The surface covered by the binder is a mixed one: a greasy hollow, lined by parts of two helices and a strand, sits beside a lysine-bearing loop, and the protein's C-terminal tail and an exposed aspartate lie at its edge. It belongs to the target, glycine cleavage system H protein 5, a bacterial protein. The binder was an antibody Fv, with heavy-chain residues marked H: and light-chain residues marked L:, each chain numbered sequentially. All structures were computed, and the direction of every binding change was likewise a prediction that no measurement has confirmed.

Target sequence: MAEVNGCQLPEDRLYYINPDKNAFIWAKEEDGVFTIGLTSVAAAMAGRLVAYTPKKVGKAVKKDKSVATIESGKWVGPVPSPFDGEIVEVNEALKGNPALVNDDPYGQGWIAKVKPANPEEAKSVLVDANKAAELLQPIVQEKGVKCG

Starting binder, heavy then light chain: VH: DVQLQESGPSLVKPSQTLSLTCSVTGDSITRDDWSWIRKFPGNRLEYMGYVDYRGNTNYNPSLKSRISITRDTSKNQYYLDLNSVTTEDTATYYCANRGLAYWGQGTLVTVSA VL: DIVLTQSPATLSVTPGNSVSLSCRASQSIGINLHWYQQKSHESPRLLIKFVSRLESGIPSRFSGSGSGTDFTLSINSVETEDFGMYFCQQNDFFGATFGGGTKLEIK

Predicted complex (target, then binder):
């Protein structure tokens, strides 16, 4: 299990970490479709969520564009898609309980399922948990982010 | 109604640790994230950092080596420790929730030999 | 680090007149910009969240506009209780900062 400052990164999935795009997300593939969600680091930085507004199923999305809008008490922003694709499922449970993103980011807190337009290009932007930990290290150190 | 109240010393000597307590009433601190803010002479506000409802922290980088924010959920309190203070740390210190909607009344801390 | 620059530093106004206070961010922050009022010997009071969402209990003479880097707080028909300091405050994904403030004073 990869880790950065107490924040665990499951090794059963891939990651898109791009601070310039505020992208700190995981992506787990099943049958050509990626489930995406926030890393525990991103969930901690966003704060406890109070609203979740996904895009509609069937919508096409471009890399780095929003699959959903999330809001905490002090911040609102997009959850970016790691690649071009189509939204094939959204997590309806978050509409009634957005804080699942914070409470169980790698499980019940998933955000959307996206089918990539080009599966090979999609995989080229994703990294494994160890590389994701390396990319997150400067951010968690600078900000003092600590997972409990 | 959520209410916050700062407590602690009003005078701290240079090089010491400034330690403040925020007491929260009207809701459990486990249901929100909690911040410290200070206002310097001259009306400049500085966001110092927060502790979230799960116990995670995030600090202003200018303070990261000196600041610690902790909580005690059984007392419904959270705390500020600021190490190695100088006269430049003289300010009114406020506790507030992370959304900055609920504020304490503030406590002036003077750092002076 | 995102810097918020407020202008003017001081604004003198006769009650009944309207004013606009400016806040400029050093880089785009979307709509993650909030406005606070602080009167003498009081704690800051949240007026507006997310540029334009007026907080409960705040008079409708207060309004906000802008996006990205340029933001405005407007007070229509200033009342005597409105004098004091006004701060903008931002949250990005990495942190929070305040502007330097605008003092609103009686002319």
């Amino acid at each position: 299990m990869a880790e950065v400052n107490g924040c665990q990164l499951p090794e059963d999935r891939l990651y898109y970490i791009n601070p310039d795009k505020n992208a700190f997300i995981w992506a787990k593939e099943e049958d050509g479709v990626f489930t995406i969600g926030l890393t525990s680091v991103a969930a901690a930085m966003a704060g406890r969520l109070v609203a979740y507004t996904p895009k509609k199923v069937g919508k096409a999305v471009k890399k780095d564009k929003s699959v959903a809008t999330i809001e905490s008490g002090k911040w609102v922003g997009p959850v970016p898609s790691p690649f071009d694709g189509e939204i094939v499922e959204v997590n309806e449970a978050l509409k009634g309980n957005p804080a699942l993103v914070n409470d169980d980011p790698y499980g019940q807190g998933w955000i959307a399922k996206v089918k990539p337009a080009n599966p090979e290009e999609a995989k080229s932007v994703l990294v494994d948990a160890n590389k994701a930990a390396e990319l997150l290290q400067p951010i968690v150190q600078e900000k003092g982010v600590k997972c409990g | 109604d959520v209410q916050l109240q700062e407590s602690g010393p009003s005078l701290v000597k240079p090089s010491q640790t400034l330690s403040l307590t925020c007491s929260v009433t009207g809701d459990s601190i486990t249901r929100d994230d909690w911040s410290w803010i200070r206002k310097f002479p001259g009306n400049r506000l500085e966001y110092m950092g927060y502790v979230d409802y799960r116990g995670n922290t995030n600090y202003n980088p200018s303070l990261k080596s000196r600041i610690s924010i902790t909580r005690d959920t059984s007392k419904n309190q959270y705390y500020l420790d600021l190490n190695s203070v100088t006269t430049e740390d003289t300010a009114t210190y406020y506790c507030a929730n992370r959304g900055l909607a609920y504020w304490g009344q503030g406590t002036l801390v003077t750092v002076s030999a | 680090d995102i810097v918020l620059t407020q202008s003017p530093a001081t604004l003198s106004v006769t009650p009944g007149n309207s004013v606009s206070l400016s806040c400029r961010a050093s880089q785009s922050i979307g709509i993650n910009l909030h406005w606070y009022q602080q009167k003498s010997h009081e704690s800051p009071r949240l007026l507006i969240k997310f540029v334009s969402r007026l907080e409960s209990g705040i008079p409708s003479r207060f309004s906000g506009s802008g996006s990205g880097t340029d933001f405005t707080l407007s007070i229509n028909s200033v009342e005597t209780e409105d004098f004091g300091m006004y701060f903008c405050q931002q949250n990005d994904f990495f942190g929070a900062t305040f502007g330097g403030g605008t003092k609103l004073e009686i002319k």

In the starting model, L:Phe93 and L:Phe94, in the third light-chain loop (CDR-L3), filled the hollow formed by target Phe24, Ala42, Met45 and Ile139. L:Phe50 and L:Arg53 (CDR-L2) covered target Glu71 to Val76, with the arginine paired to Glu71. H:Arg98 (CDR-H3) lay along target Lys74, its side chain hydrogen-bonded to the backbone of Ala44 and Met45. The second heavy-chain loop (CDR-H2) ran from target Arg48 and Asp103 to the tail at Lys143 to Gly148. Each round below applied its edits to the running best, which at first was this starting design.

Applied to the running best, H:Tyr59Leu + L:Asn91Tyr + L:Phe94Glu strongly disfavored binding in the prediction. H:Tyr59 had met target Lys143 through backbone hydrogen bonding, L:Asn91 had rested on Lys74, and L:Phe94 had packed against Phe24, Met45, Ile139 and Lys143. The variant gave no reliable model, so its new contacts are unknown. Placing a charged glutamate among greasy neighbors was a plausible contributor, though the round did not isolate it.

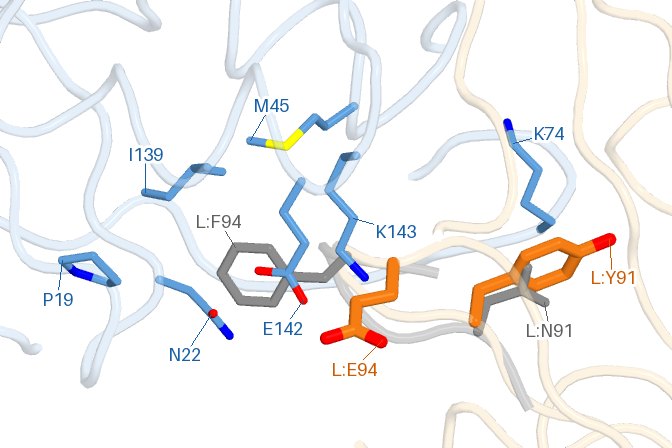
L:Phe94Glu and L:Asn91Tyr laid onto the earlier design's pose, with old side chains in gray, new ones in orange and target residues, including Met45, Lys74, Ile139 and Lys143, in blue. Each close-up shows one of several predicted models, with close polar atoms joined by dashes; the discussion ignores those that don't recur across predictions.

One would have expected the H:Asn56His + H:Arg98Leu + L:Phe50Tyr variant, compared with the running best, to bind the target about as tightly. H:His56 kept its predecessor's contacts with target Ala44, Cys147 and the Gly148 backbone. H:Leu98 still packed on Lys74 but lost the hydrogen bonds to the backbone of Ala44 and Met45. L:Tyr50 gave up Lys74 while its side chain gained hydrogen bonds to the backbone of Ser72 and Trp75. New hydrogen bonds from H:Asp33 and H:Tyr50 may have helped balance the losses. The running best was unchanged.

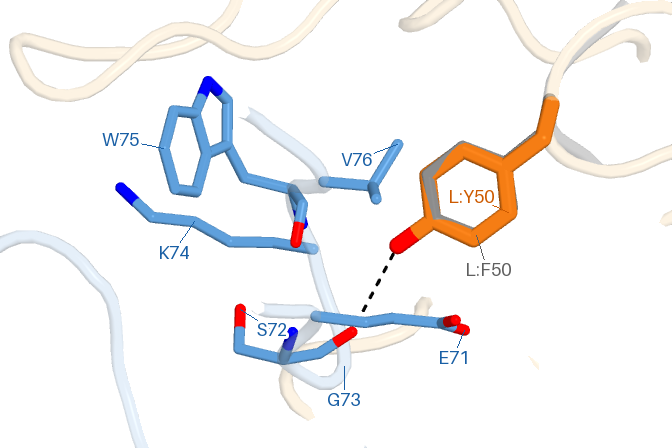
L:Phe50Tyr beside target Glu71, Ser72, Lys74, Trp75 and Val76.

So, the H:Tyr53Arg + H:Asn56Arg + L:Phe94Tyr variant versus the running best: the variant was predicted to bind more weakly. H:Tyr53 had packed on target Arg48 and Asn102 and hydrogen-bonded to Asp103; H:Arg53 kept only Arg48, a like charge. H:Arg56 lost the hydrogen bond to the Gly148 backbone and packed beside Lys146. L:Tyr94 retained every listed contact of the phenylalanine. Adding two positive charges near target Arg48 and Lys146 probably hurt.

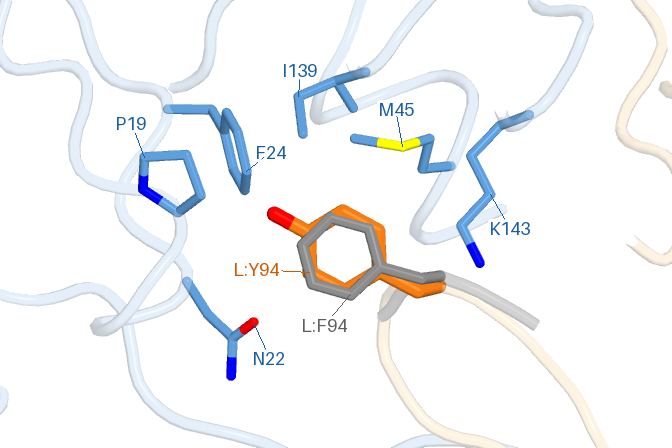
L:Phe94Tyr among target Phe24, Met45, Ile139 and Lys143.

What H:Thr57Tyr + H:Arg98Glu + L:Phe94Glu did, basically, was reduce predicted binding by a large margin. H:Thr57 had hydrogen-bonded to the backbone of target Gly144; the other two positions had the roles already described. Again no dependable model came out. Charge alone does not explain the result at H:98, where glutamate would have faced the positive Lys74. The charge at L:94, in greasy surroundings, remained a possible cause.

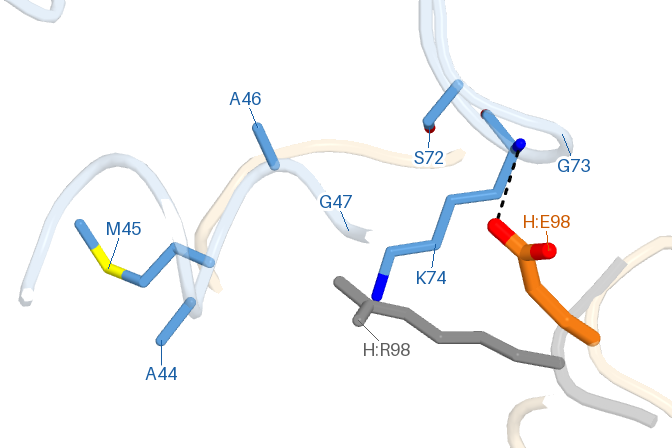
H:Arg98Glu near target Ala44, Met45, Gly73 and Lys74.

H:Tyr53Ser + L:Asn91Lys + L:Phe93Leu within the binding region of the binder strongly disfavored binding to the target, according to the prediction. The edits replaced the tyrosine near Asp103, the asparagine resting on Lys74, and the phenylalanine packed against Asn22, Phe24, Ala42, Met45, Ala46 and Trp75. The variant's contacts could not be modelled reliably. Setting a lysine beside target Lys74 may have added repulsion, but the three effects cannot be separated.

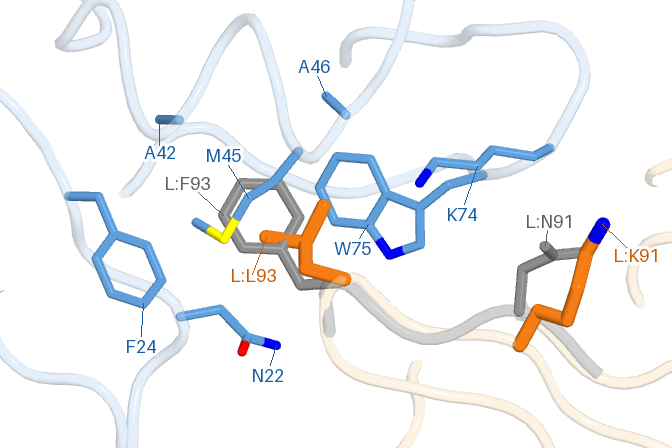
L:Phe93Leu and L:Asn91Lys near target Phe24, Ala42, Met45, Lys74 and Trp75.

For H:Tyr53Trp + L:Phe50Trp, the predicted change in binding was a large decrease. Tryptophan replaced one aromatic ring near target Arg48, Asn102 and Asp103, and another over Glu71, Lys74, Trp75 and Val76. Without a trustworthy model, the cause stayed open; the extra bulk may have fitted poorly at one site or both.

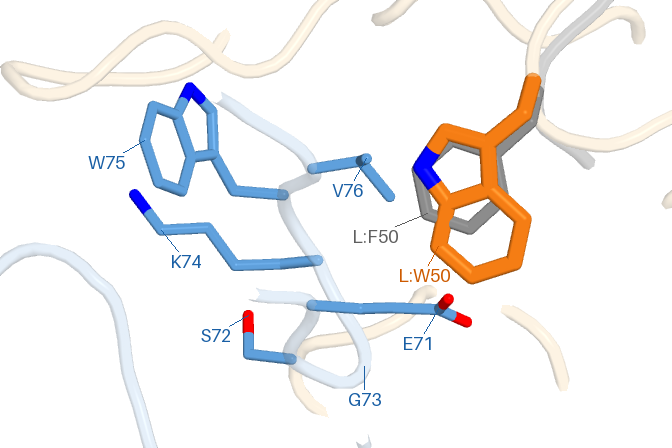
L:Phe50Trp beside target Glu71, Lys74, Trp75 and Val76.

Applied to the running best, H:Tyr59Glu + H:Leu100Arg + L:Phe93Trp favored binding in the prediction. H:Glu59 moved its backbone hydrogen bonding from target Lys143 to Gly144, and the side chain of H:Asn58 gained a hydrogen bond to the Lys143 backbone. L:Trp93 kept most of the phenylalanine's packing, losing only Phe24. Position H:100 had no steady target contact before or after. A negative charge at H:59 plausibly suited the lysine-bearing tail, although no salt bridge appeared in this model. All three edits were carried forward into the new running best.

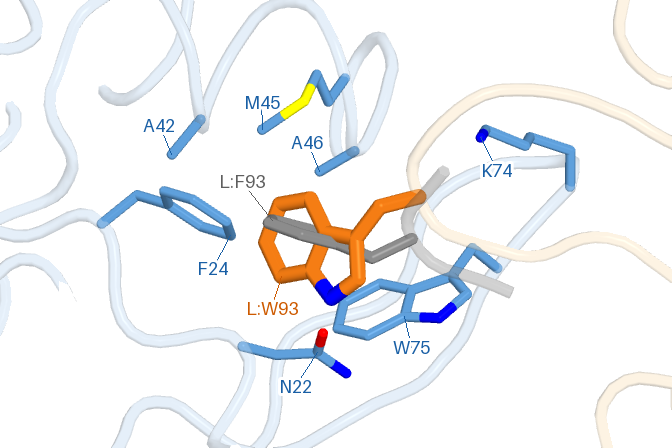
L:Phe93Trp in the hollow near target Phe24, Ala42, Met45, Ala46 and Trp75.

One would have expected the H:Arg54Ile + H:Glu59Tyr + L:Asn91Ser variant, compared with the running best, to bind the target more weakly. H:Arg54 had formed a salt bridge with target Asp103 and hydrogen bonds to the backbone of Asn102 and Asp103; H:Ile54 made only slight contact with either. H:Tyr59 returned to Lys143 through its backbone, and H:Asn58 lost its hydrogen bond there. L:Ser91 stayed on Lys74 and gained a hydrogen bond to its backbone. An uncharged isoleucine cannot replace the salt bridge, a likely part of the loss.

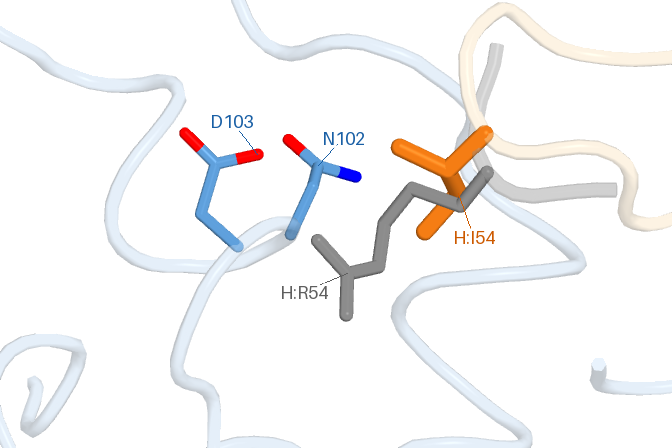
H:Arg54Ile facing target Asn102 and Asp103.

So, the H:Thr57Ala + H:Asn58His + L:Asn91Ser variant versus the running best: the variant was predicted to bind far more weakly. H:Thr57 had shared backbone hydrogen bonding with target Lys146, which H:Ala57 only grazed. H:His58 lost the hydrogen bond to the Lys143 backbone. L:Ser91 again kept Lys74 and added a hydrogen bond, so the heavy-chain losses seem the likelier cause. Contacts from H:Tyr50, H:Arg54 and H:Asn56 also thinned.

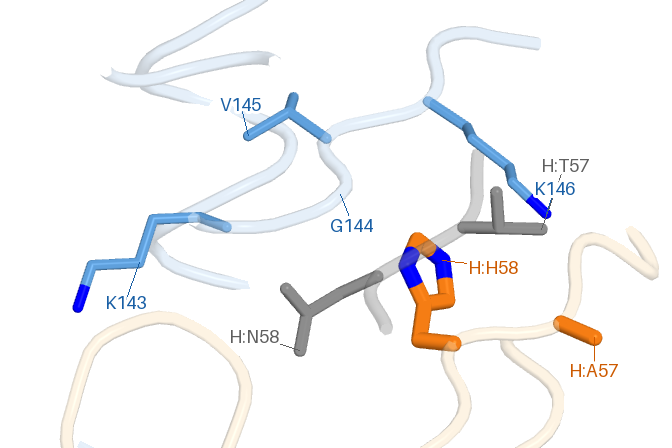
H:Asn58His and H:Thr57Ala along target Lys143, Gly144, Val145 and Lys146.

What H:Thr57Ile + L:Gly30Glu did, basically, was boost predicted binding. H:Ile57 kept the backbone hydrogen bonding with target Lys146, while L:Glu30 (CDR-L1) came only lightly against Pro78. The notable gain lay next door, where H:Glu59 now formed a salt bridge with Lys146. That pairing of opposite charges may account for the improvement, but neither edit can be credited separately. Both joined the running best.

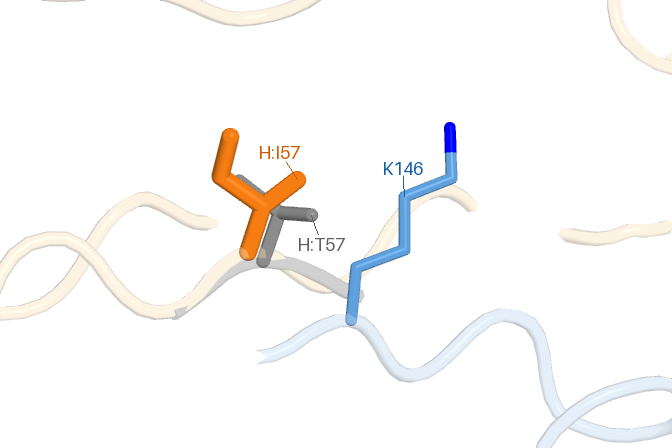
H:Thr57Ile beside target Lys146.

H:Glu59Tyr + H:Arg98Leu + L:Ile31Lys within the binding region of the binder strongly disfavored binding to the target, as predicted. The whole pose shifted. H:Tyr59 held no steady contact, L:Lys31 lost the isoleucine's packing on target Val76, and H:Leu98 met Gly73 through its backbone. H:Asp33 gained contacts around Gly47, Ser72 and Gly73, but H:Tyr53 lost Asp103. Removing the negative charge that had paired with Lys146 was a probable factor among several.

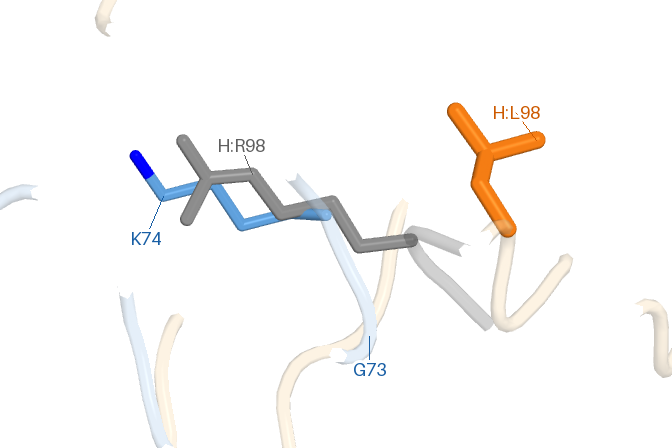
H:Arg98Leu near target Gly73 and Lys74, with the old binder laid onto the new pose.

For H:Arg31Lys + H:Arg54Ile, the predicted change in binding was a decrease. H:Lys31 (CDR-H1) made the same faint contact with target Arg48 as the arginine had. H:Ile54 lost the Asp103 salt bridge and packed on Ala44 instead, while H:Tyr53 exchanged its hydrogen bond to Asp103 for one to Asn102. Since H:Arg31Lys preserved both charge and contact, the lost salt bridge was the likelier cause.

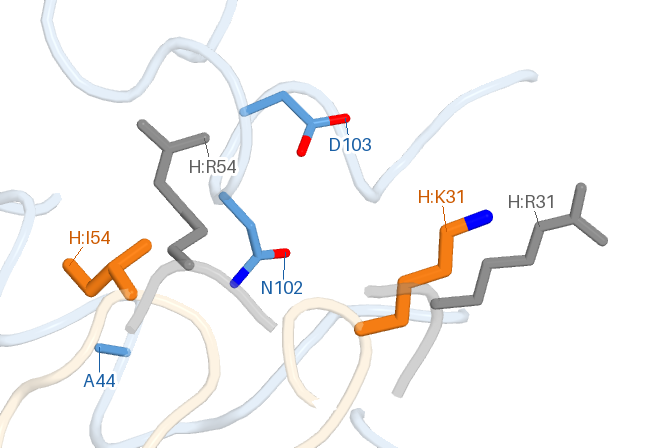
H:Arg54Ile and H:Arg31Lys near target Ala44, Asn102 and Asp103.

Applied to the running best, H:Tyr50Arg + H:Arg98Phe + L:Trp93Tyr disfavored binding in the prediction. The pose shifted again. H:Arg50 lost its predecessor's hydrogen bond to the Ala44 backbone and sat near the like-charged Lys74; H:Phe98 had no steady contact. L:Tyr93 left much of the hollow for target Ala44, Met45 and Val145, and hydrogen-bonded to the Lys146 backbone. H:Asp33 gained a salt bridge with Lys74. The crowding of like charges at H:50 may have contributed, but the shift blurs any single cause.

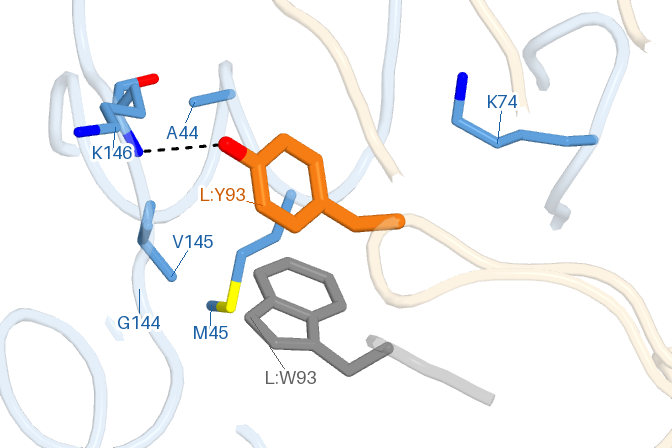
L:Trp93Tyr near target Ala44, Met45, Val145 and Lys146, with the old binder laid onto the new pose.

One would have expected the H:Arg54Asn + H:Asn56Gln + H:Asn58Phe variant, compared with the running best, to bind the target far more weakly. H:Asn54 kept only a light touch on target Asn102, H:Gln56 held Cys147 but lost Ala44 and the Gly148 backbone, and H:Phe58 lost its hydrogen bonds to the backbone of Lys143 and Gly144. Losing polar and charged partners along one loop probably outweighed a new hydrogen bond from H:Tyr53 to the Asn102 backbone.

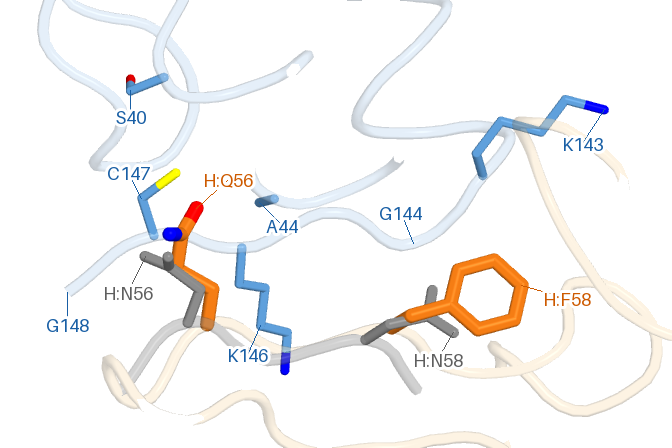
H:Asn56Gln and H:Asn58Phe near target Ala44, Lys143, Gly144, Cys147 and Gly148.

So, the H:Asn56Ser + H:Arg98Asp variant versus the running best: the variant was predicted to bind more weakly. H:Ser56 kept target Cys147 and the Gly148 backbone but lost Ala44. H:Asp98 formed a salt bridge with Lys74, yet lost the hydrogen bonds to the backbone of Ala44 and Met45. H:Asn58 also lost its hydrogen bonds to Lys143 and Gly144. The new charge pairing apparently did not repay these losses.

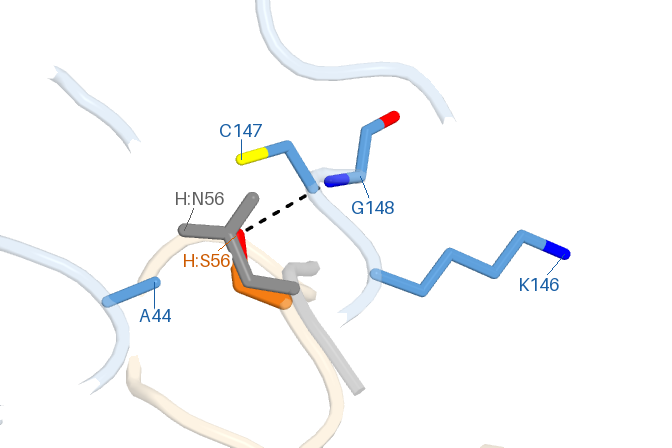
H:Asn56Ser near target Ala44, Lys146, Cys147 and Gly148.

The overall best was therefore the starting design with H:Thr57Ile, H:Tyr59Glu, H:Leu100Arg, L:Gly30Glu and L:Phe93Trp. It was predicted to bind better than the start, with moderate confidence in its modelled interface.

Final binder, heavy then light chain: VH: DVQLQESGPSLVKPSQTLSLTCSVTGDSITRDDWSWIRKFPGNRLEYMGYVDYRGNINENPSLKSRISITRDTSKNQYYLDLNSVTTEDTATYYCANRGRAYWGQGTLVTVSA VL: DIVLTQSPATLSVTPGNSVSLSCRASQSIEINLHWYQQKSHESPRLLIKFVSRLESGIPSRFSGSGSGTDFTLSINSVETEDFGMYFCQQNDWFGATFGGGTKLEIK

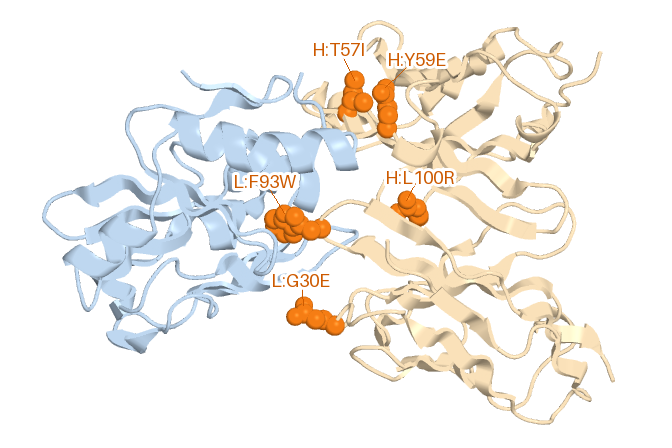
The whole final complex, with the target in pale blue, the binder in pale orange and the side chains changed from the start as orange spheres.

For this target, the predictions favored large aromatic side chains in the hollow: tryptophan at L:93 and phenylalanine at L:94. Glutamate at L:94 appeared only in strongly weakened variants, and even tyrosine there came with a loss despite unchanged contacts. At L:50, phenylalanine or tyrosine looked acceptable, while tryptophan was doubtful.

Along the edge, they favored arginine at H:54 to pair with target Asp103, tyrosine at H:53, and glutamate at H:59 to face Lys146. Asparagine at H:58 served the tail's backbone; at H:56 it did too, though histidine was tolerated in one round. Isoleucine suited H:57, where the observed hydrogen bonding came from the backbone. Arginine at H:98 seemed the safest choice, although leucine was neutral in one combination. Added positive charge near target Arg48, Lys74 or Lys146 was best avoided, as was losing the H:54 salt bridge. Because every round combined edits, these remain leanings about positions, not isolated effects, and L:30 and H:100, with little or no target contact, teach the least.